Mutating a nanobody against a Termititenax response regulator

The starting design was a nanobody that lay across a helical face and an adjoining loop of its target, a two-component system response regulator from Termititenax.

Target sequence, possibly a single domain: MAHKIFIIDDEKSILFLSKAILVTAGYSVSTESDSTRAYQAVLNAKPDLILMDIAMPEVNGIELARNIRANPTLKDTHIFALTGMPELINEHNRIYFEKIIIKPFHMDSLLAELKNFFAGQIVAAYAEKK

Starting nanobody: QVQLVESGGGLVQAGGSLRLSCAASGYKSRSLVMGWFRQAPGKEREGVAAMAGKTDAPLYADSVKGRFTISRDKGKNTVYLQMDSLKPEDTATYYCAALGQMDGNFMLGQWGQGTQVTVSS

A model of the two together, with the target as the first chain:
Amino acid sequence: MAHKIFIIDDEKSILFLSKAILVTAGYSVSTESDSTRAYQAVLNAKPDLILMDIAMPEVNGIELARNIRANPTLKDTHIFALTGMPELINEHNRIYFEKIIIKPFHMDSLLAELKNFFAGQIVAAYAEKK
Amino acid sequence: QVQLVESGGGLVQAGGSLRLSCAASGYKSRSLVMGWFRQAPGKEREGVAAMAGKTDAPLYADSVKGRFTISRDKGKNTVYLQMDSLKPEDTATYYCAALGQMDGNFMLGQWGQGTQVTVSS
Repeated sequence: MAHKIFIIDDEKSILFLSKAILVTAGYSVSTESDSTRAYQAVLNAKPDLILMDIAMPEVNGIELARNIRANPTLKDTHIFALTGMPELINEHNRIYFEKIIIKPFHMDSLLAELKNFFAGQIVAAYAEKK
Repeated sequence: QVQLVESGGGLVQAGGSLRLSCAASGYKSRSLVMGWFRQAPGKEREGVAAMAGKTDAPLYADSVKGRFTISRDKGKNTVYLQMDSLKPEDTATYYCAALGQMDGNFMLGQWGQGTQVTVSS
């Protein structure tokens, strides 16, 4: 089964092109450009990982991440913050995110981060069984 | 500075074909994702087709699958869109875009004027 990635960014062109990259890399990809619909879309999709732009105009990505973390139905969903405004993340809200990736970034680096993240999830799951 | 120049639009009857070209400058990486978007009057710009990754594997919007073919010139930063079996609903201004690693950054270039495609019934 392909890992499920959900991309949230208000720039639709970024979403379309980013989806193309990640689908080619073997992921199942969903996207949402409307920050006001993002929470419900995530709840419906129950992705393995969210790539989330923090500085969205209508709904703050920090608030969205908090709501996701508060929902036990989404306990297995992880969040990477992708942001050009890292100052929005502080010691109190950092805990919502598995990783913070500062824009601009190289796509090859993101792909490597994703590969390492999912490889680590498999190892952790195996260790829990023993 | 990244520049994208679209060409190849025109007026064509339904069922006809057109081939669009997009030349990109200011990009250094062959790992770019390049793609086509379109915008009809009164509608939002939508993604049409993209090429991504080292294999240049294509992604298409459902509305154009089987009719449009995206391709890329290996020796140039040029992407093409072959549009076959055109329908009136394909009428739009077509834009290309790239998402790449120019200057080590993953960012879009600016939108150009685009190229008009008009499909008459």

All structures and outcomes described here were computed, and none was measured. Numbering runs sequentially along each chain, without an antibody scheme.

The binder's Val33, Phe37, Ala50, Ala52, Leu59, Leu99, Leu108 and Trp111 covered the target helix from Ser13 to Ile21, and its Glu44 formed a salt bridge with target Lys12. Its third binding loop, CDR3, met the target from Pro104 to Met107.

The first mutant put alanine in place of Leu59 and isoleucine in place of both Asn105 and Phe106. Leu59 had touched target Lys19 and Ala20, Asn105 target Pro104, and Phe106 target Ile21, Phe105 and Met107. The modelled interface deteriorated sharply. Both isoleucines made little contact and CDR3 lost its backbone hydrogen bonds to the target, perhaps because branching near the backbone distorted the loop.

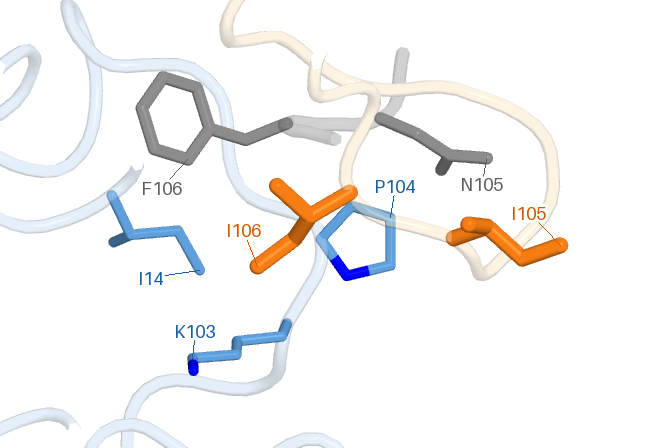
Isoleucines at binder 105 and 106 near target Ile14 and Pro104, with old side chains gray, new ones orange and target residues blue. Throughout, dashed lines are the polar contacts of just the one model drawn; the description keeps to bonds found in a majority of the models.

The second had tryptophan in place of Val33, phenylalanine in place of Ala50, leucine in place of Ala52 and glutamine in place of Phe106. The first three had covered target Phe16, Leu17, Ala20 and Ile21, and Phe106 had bridged helix and loop. The modelled interface deteriorated. The binder sat differently, with Leu52 reaching target Asp108 and Gln106 disengaged, possibly displaced by the added bulk.

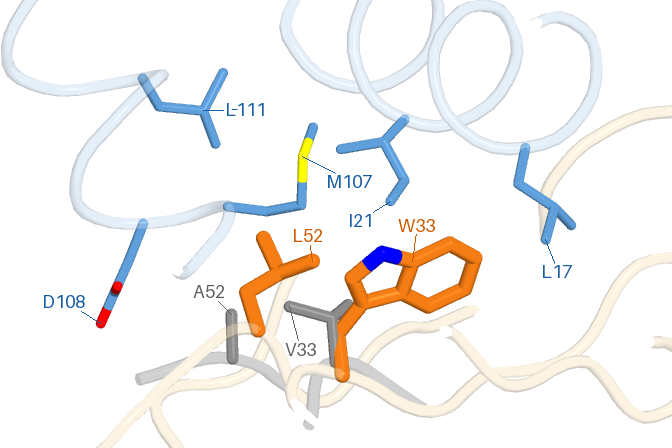
Binder Leu52 and Trp33 near target Ile21, Met107 and Asp108, with the old binder overlaid on the new pose.

Next came tyrosine in place of Ala50 and histidine in place of Gln101 and Leu108, which had touched target Phe16, His106 and Ile14, respectively. A severe deterioration followed. No reliable binding position emerged, leaving the cause uncertain.

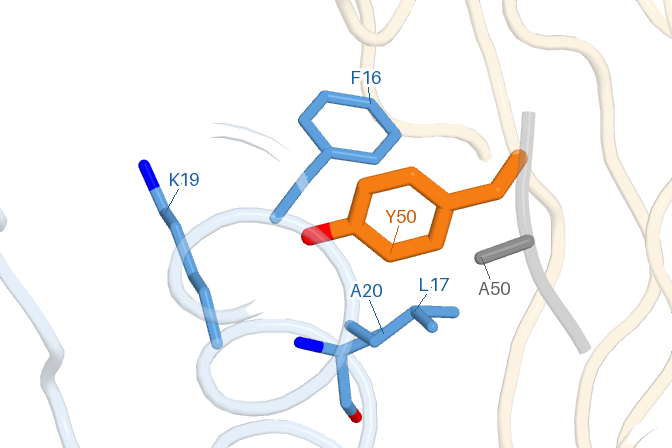
Binder Tyr50 near target Phe16 and Ala20.

The fourth mutant had arginine in place of Val33, histidine in place of Gln101 and leucine in place of Asn105, altering contacts with target Leu17, Ile21, His106 and Pro104. The modelled interface deteriorated. Arg33 formed a salt bridge with target Asp108 and Leu105 nestled against target Ser18 and Phe105, but these gains apparently did not repay the lost backbone bonds of binder Gly104 and Phe106.

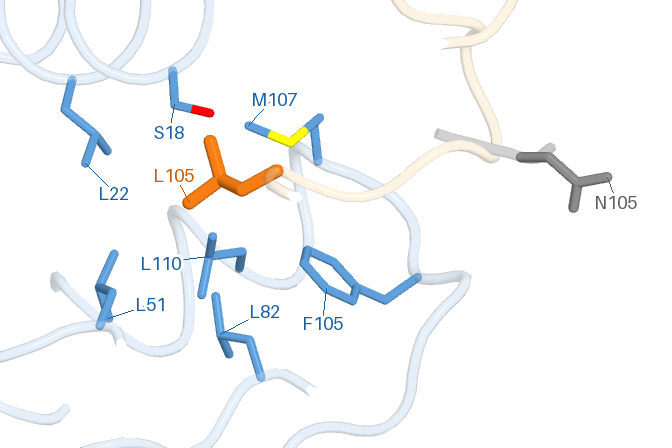
Binder Leu105 near target Ser18, Phe105 and Leu110, with the old binder overlaid on the new pose.

The fifth put glutamate in place of Gln101, which lay against target His106, with tyrosine in place of binder Met107 and leucine in place of Gly109, neither previously in steady contact. The modelled interface improved, making this the best design so far. Tyr107 met target Met107 and Leu109 met target Ile14. The added hydrophobic packing may have outweighed both Glu101's proximity to the like-charged target Asp108 and the loss of Phe106's backbone bond.

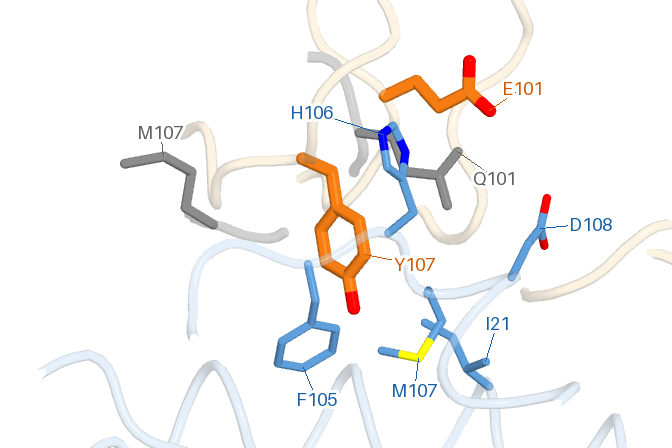
Binder Glu101 and Tyr107 near target His106, Met107 and Asp108.

That design then received asparagine in place of Ala52, threonine in place of Ala57 and phenylalanine in place of Leu109. The old residues had touched target Ala20, Ile21, Thr24 and Ile14. The modelled interface deteriorated greatly. Phe109 spread along the helix, while Asn52 left target Ala20 and Ile21 to hydrogen-bond with Thr24, perhaps a poor exchange for nonpolar packing.

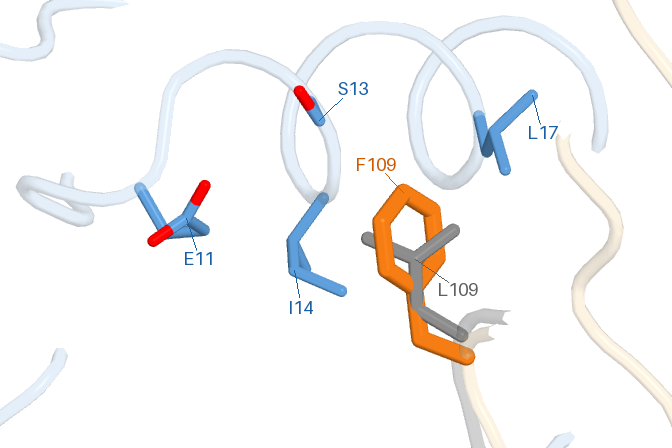
Binder Phe109 near target Ser13, Ile14 and Leu17.

The seventh mutant had isoleucine in place of Ala52, glycine in place of Asn105 and alanine in place of Phe106. Ala52 faced the helix, Asn105 by now bonded to target His106, and Phe106 rested on target Pro104 and Phe105. The deterioration was again large. Ile52 added target Thr24, but Ala106 kept only target Pro104, suggesting that the aromatic ring was missed.

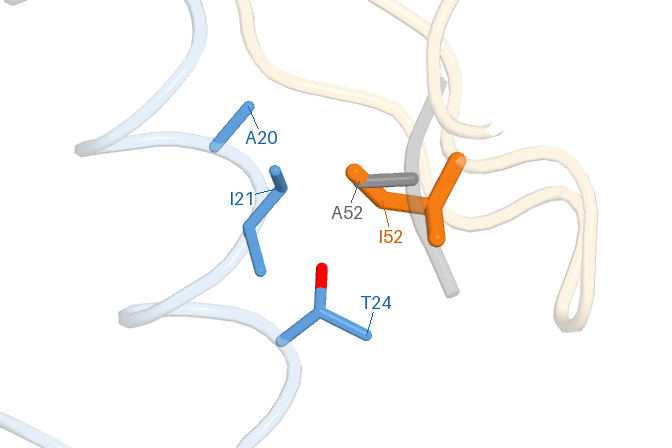
Binder Ile52 near target Ala20, Ile21 and Thr24.

The eighth put lysine in place of Ala57, asparagine in place of Gly104, glycine in place of Asn105 and glutamine in place of Tyr107. Ala57 had touched target Thr24, the middle pair had bonded to target His106, and Tyr107 had touched target Met107. The modelled interface improved, and all four mutations joined the best design so far. Lys57 stayed on target Thr24, while the other three only grazed the target. Binder Asp103 gained a backbone bond to target His106, and Glu101 no longer crowded target Asp108, so a resettled loop may explain the gain.

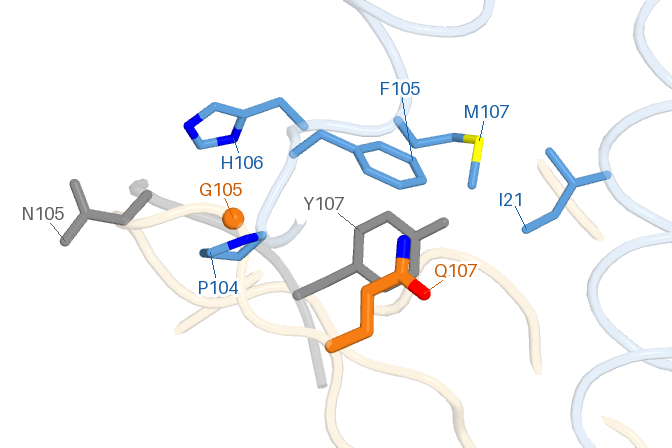
Binder Gln107 and Gly105 near target Phe105, His106 and Met107.

On this background came tyrosine in place of Leu32, arginine in place of Phe106 and lysine in place of Leu108. The first two had touched target Met107 and Pro104, whereas Leu108 no longer had a steady partner. The modelled interface deteriorated steeply. None of the new residues held a contact, and binder Glu101 and Asp103 lost hydrogen bonds. Removing hydrophobic support probably loosened CDR3.

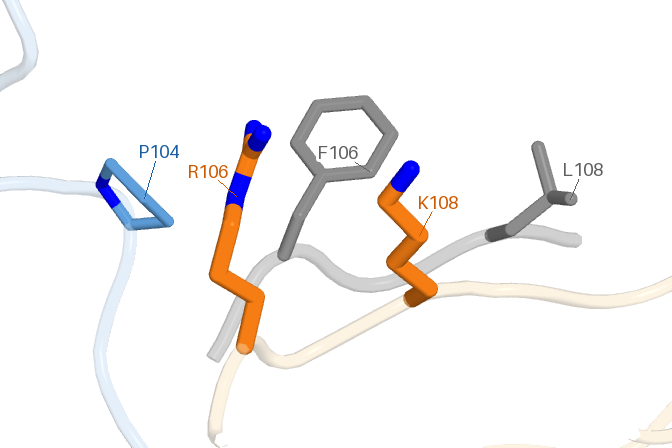
Binder Arg106 and Lys108, shown with target Pro104.

The tenth mutant had leucine in place of Ala52, threonine in place of Pro58 and arginine in place of Phe106. Ala52 had touched target Ile21 and Phe106 target Pro104, while Pro58 had no regular partner. The deterioration was severe. The binder could not be placed reliably, although the result echoed earlier losses of Phe106.

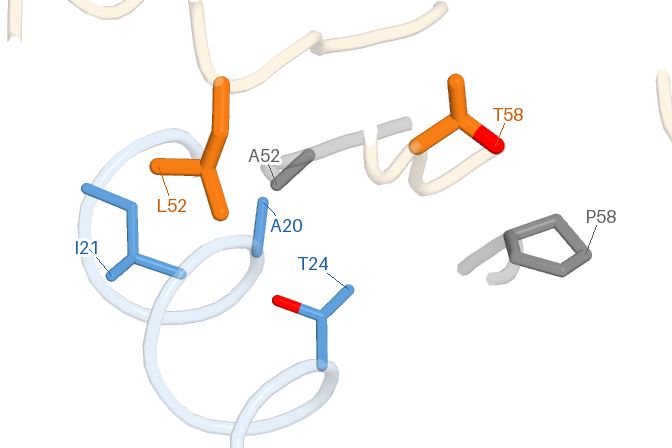
Binder Leu52 and Thr58, shown with target Ile21 and Thr24.

The eleventh put tyrosine in place of Leu32, leucine in place of Val33 and Ala52, and proline in place of Asp103. Together these had engaged target Met107, Leu17, Ile21 and His106. The modelled interface deteriorated markedly. Tyr32 and Leu33 kept their partners and Leu52 shifted to target Thr24. Neither Pro103 nor Glu101 bonded to target His106, a plausible source of the damage.

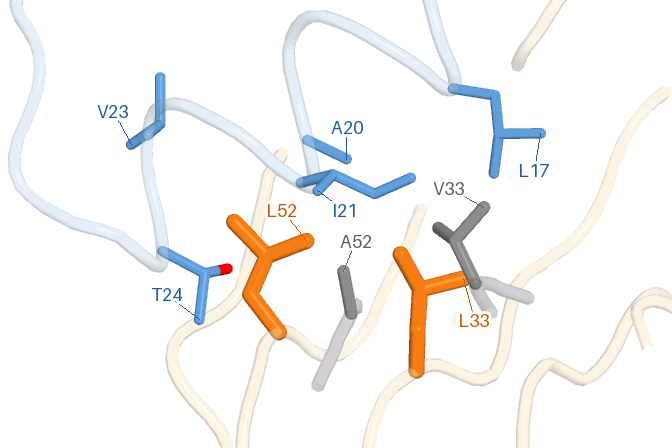
Binder Leu33 and Leu52 near target Leu17, Ile21 and Thr24.

Next were isoleucine in place of Ala50, tryptophan in place of Ala52 and tyrosine in place of Thr55, which had touched target Phe16, Ile21 and Thr24, respectively. The modelled interface deteriorated greatly. No dependable arrangement was found, possibly because the larger side chains lacked room against the helix.

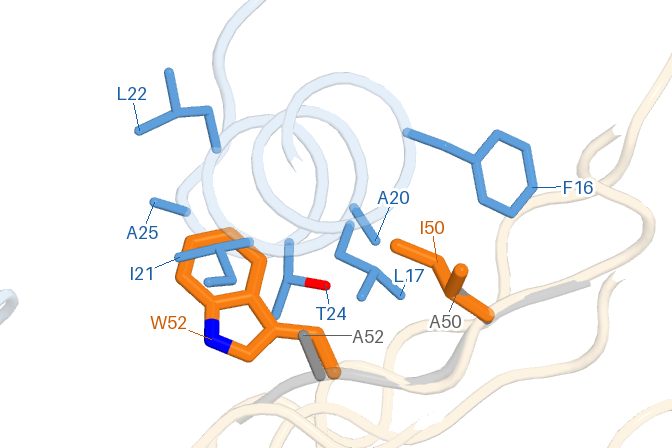
Binder Trp52 and Ile50, overlaid on the earlier pose, near target Phe16, Ile21 and Thr24.

The thirteenth mutant had isoleucine in place of Val33 and Gly53, leucine in place of Ala52 and proline in place of Asp103. Gly53 had lacked steady contact, and the others had engaged target Leu17, Ile21 and His106. The modelled interface held about level, and the mutations were not kept. Ile33 and Leu52 retained target Ile21, and Pro103 preserved the backbone bond to target His106. Leu52 and Pro103 thus seemed tolerable when those contacts survived.

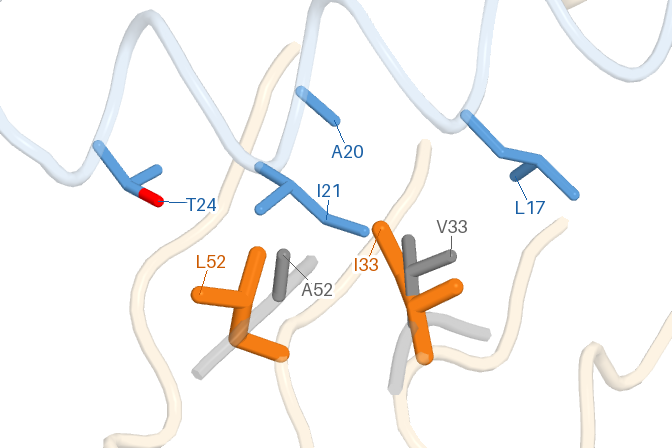
Binder Ile33 and Leu52 near target Leu17, Ile21 and Thr24.

The fourteenth put phenylalanine in place of Ala50, aspartate in place of Ala52, serine in place of Glu101 and valine in place of Asp103. The alanines had touched target Phe16 and Ile21, and both acidic residues had bonded to target His106. The modelled interface deteriorated sharply. With no trustworthy placement, contacts could not explain why, though bulk and charge would be expected to suit a snug nonpolar patch poorly.

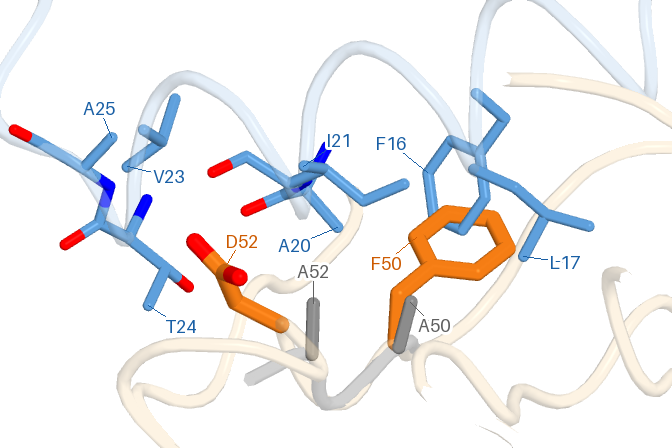
Binder Phe50 and Asp52, overlaid on the earlier pose, near target Phe16, Ala20 and Ile21.

Another mutant had asparagine in place of Leu32, tyrosine in place of Leu99 and glutamate in place of Gly105. The leucines had touched target Met107 and Leu17, and the glycine had brushed the target loop. Here the modelled interface deteriorated. Tyr99 reached more of the helix, but Asn32 disengaged and Asp103 lost its bond to target His106, which may have cost more.

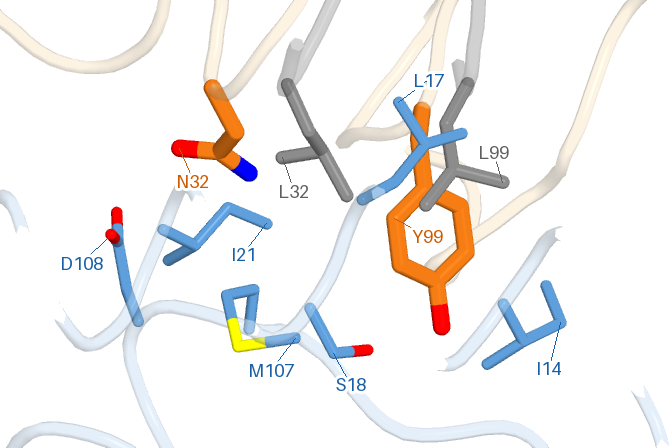
Binder Tyr99 and Asn32, shown with target Leu17, Ile21 and Met107.

The sixteenth put threonine in place of Lys57, lysine in place of Leu59 and methionine in place of Gln107. Lys57 had touched target Thr24, Leu59 had covered target Phe16, Lys19 and Ala20, and Gln107 had grazed target Phe105 and Met107. A large deterioration resulted. The binding position was unresolved, so repulsion between binder Lys59 and target Lys19 remained only a possibility.

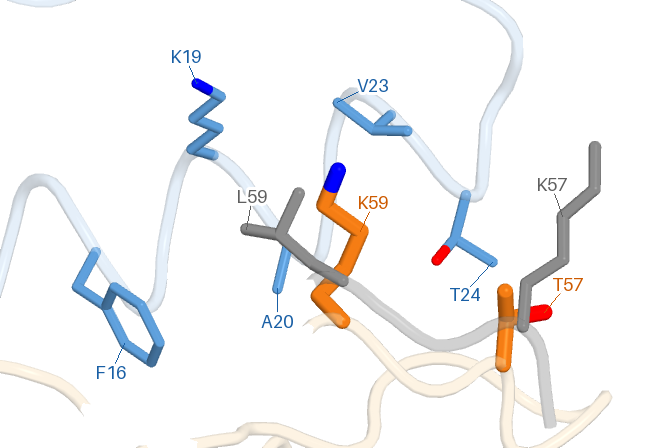
Binder Lys59 and Thr57, shown with target Phe16, Lys19 and Thr24.

The eighth mutant was the best overall, with a confidently predicted interface far improved over the start. It carried Lys57, Glu101, Asn104, Gly105, Gln107 and Leu109.

Final nanobody: QVQLVESGGGLVQAGGSLRLSCAASGYKSRSLVMGWFRQAPGKEREGVAAMAGKTDKPLYADSVKGRFTISRDKGKNTVYLQMDSLKPEDTATYYCAALGEMDNGFQLLQWGQGTQVTVSS

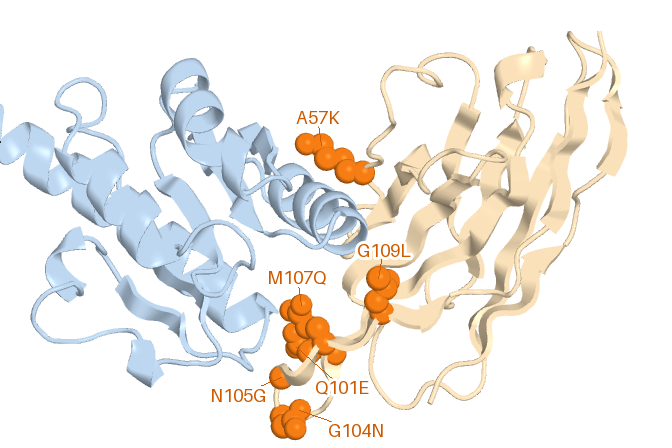
The final complex, with the target pale blue, the binder pale orange and side chains changed from the start as orange spheres.

The predictions favored hydrophobic cover for the target helix from binder Val33, Phe37, Leu59, Leu99, Leu109 and Trp111, with a small residue at 50 and Glu44 opposite target Lys12. Beside the helix, they favored binder Leu32 on target Met107, an aromatic Phe106 on target Pro104, and hydrogen bonds to target His106 from Glu101 and the backbone at binder position 103. Because mutations came in groups, no single effect was isolated. The pattern nevertheless argued against enlarging binder Ala50, making position 52 polar, replacing Leu32, Leu59 or Phe106, or trading the bonds to target His106 for extra packing.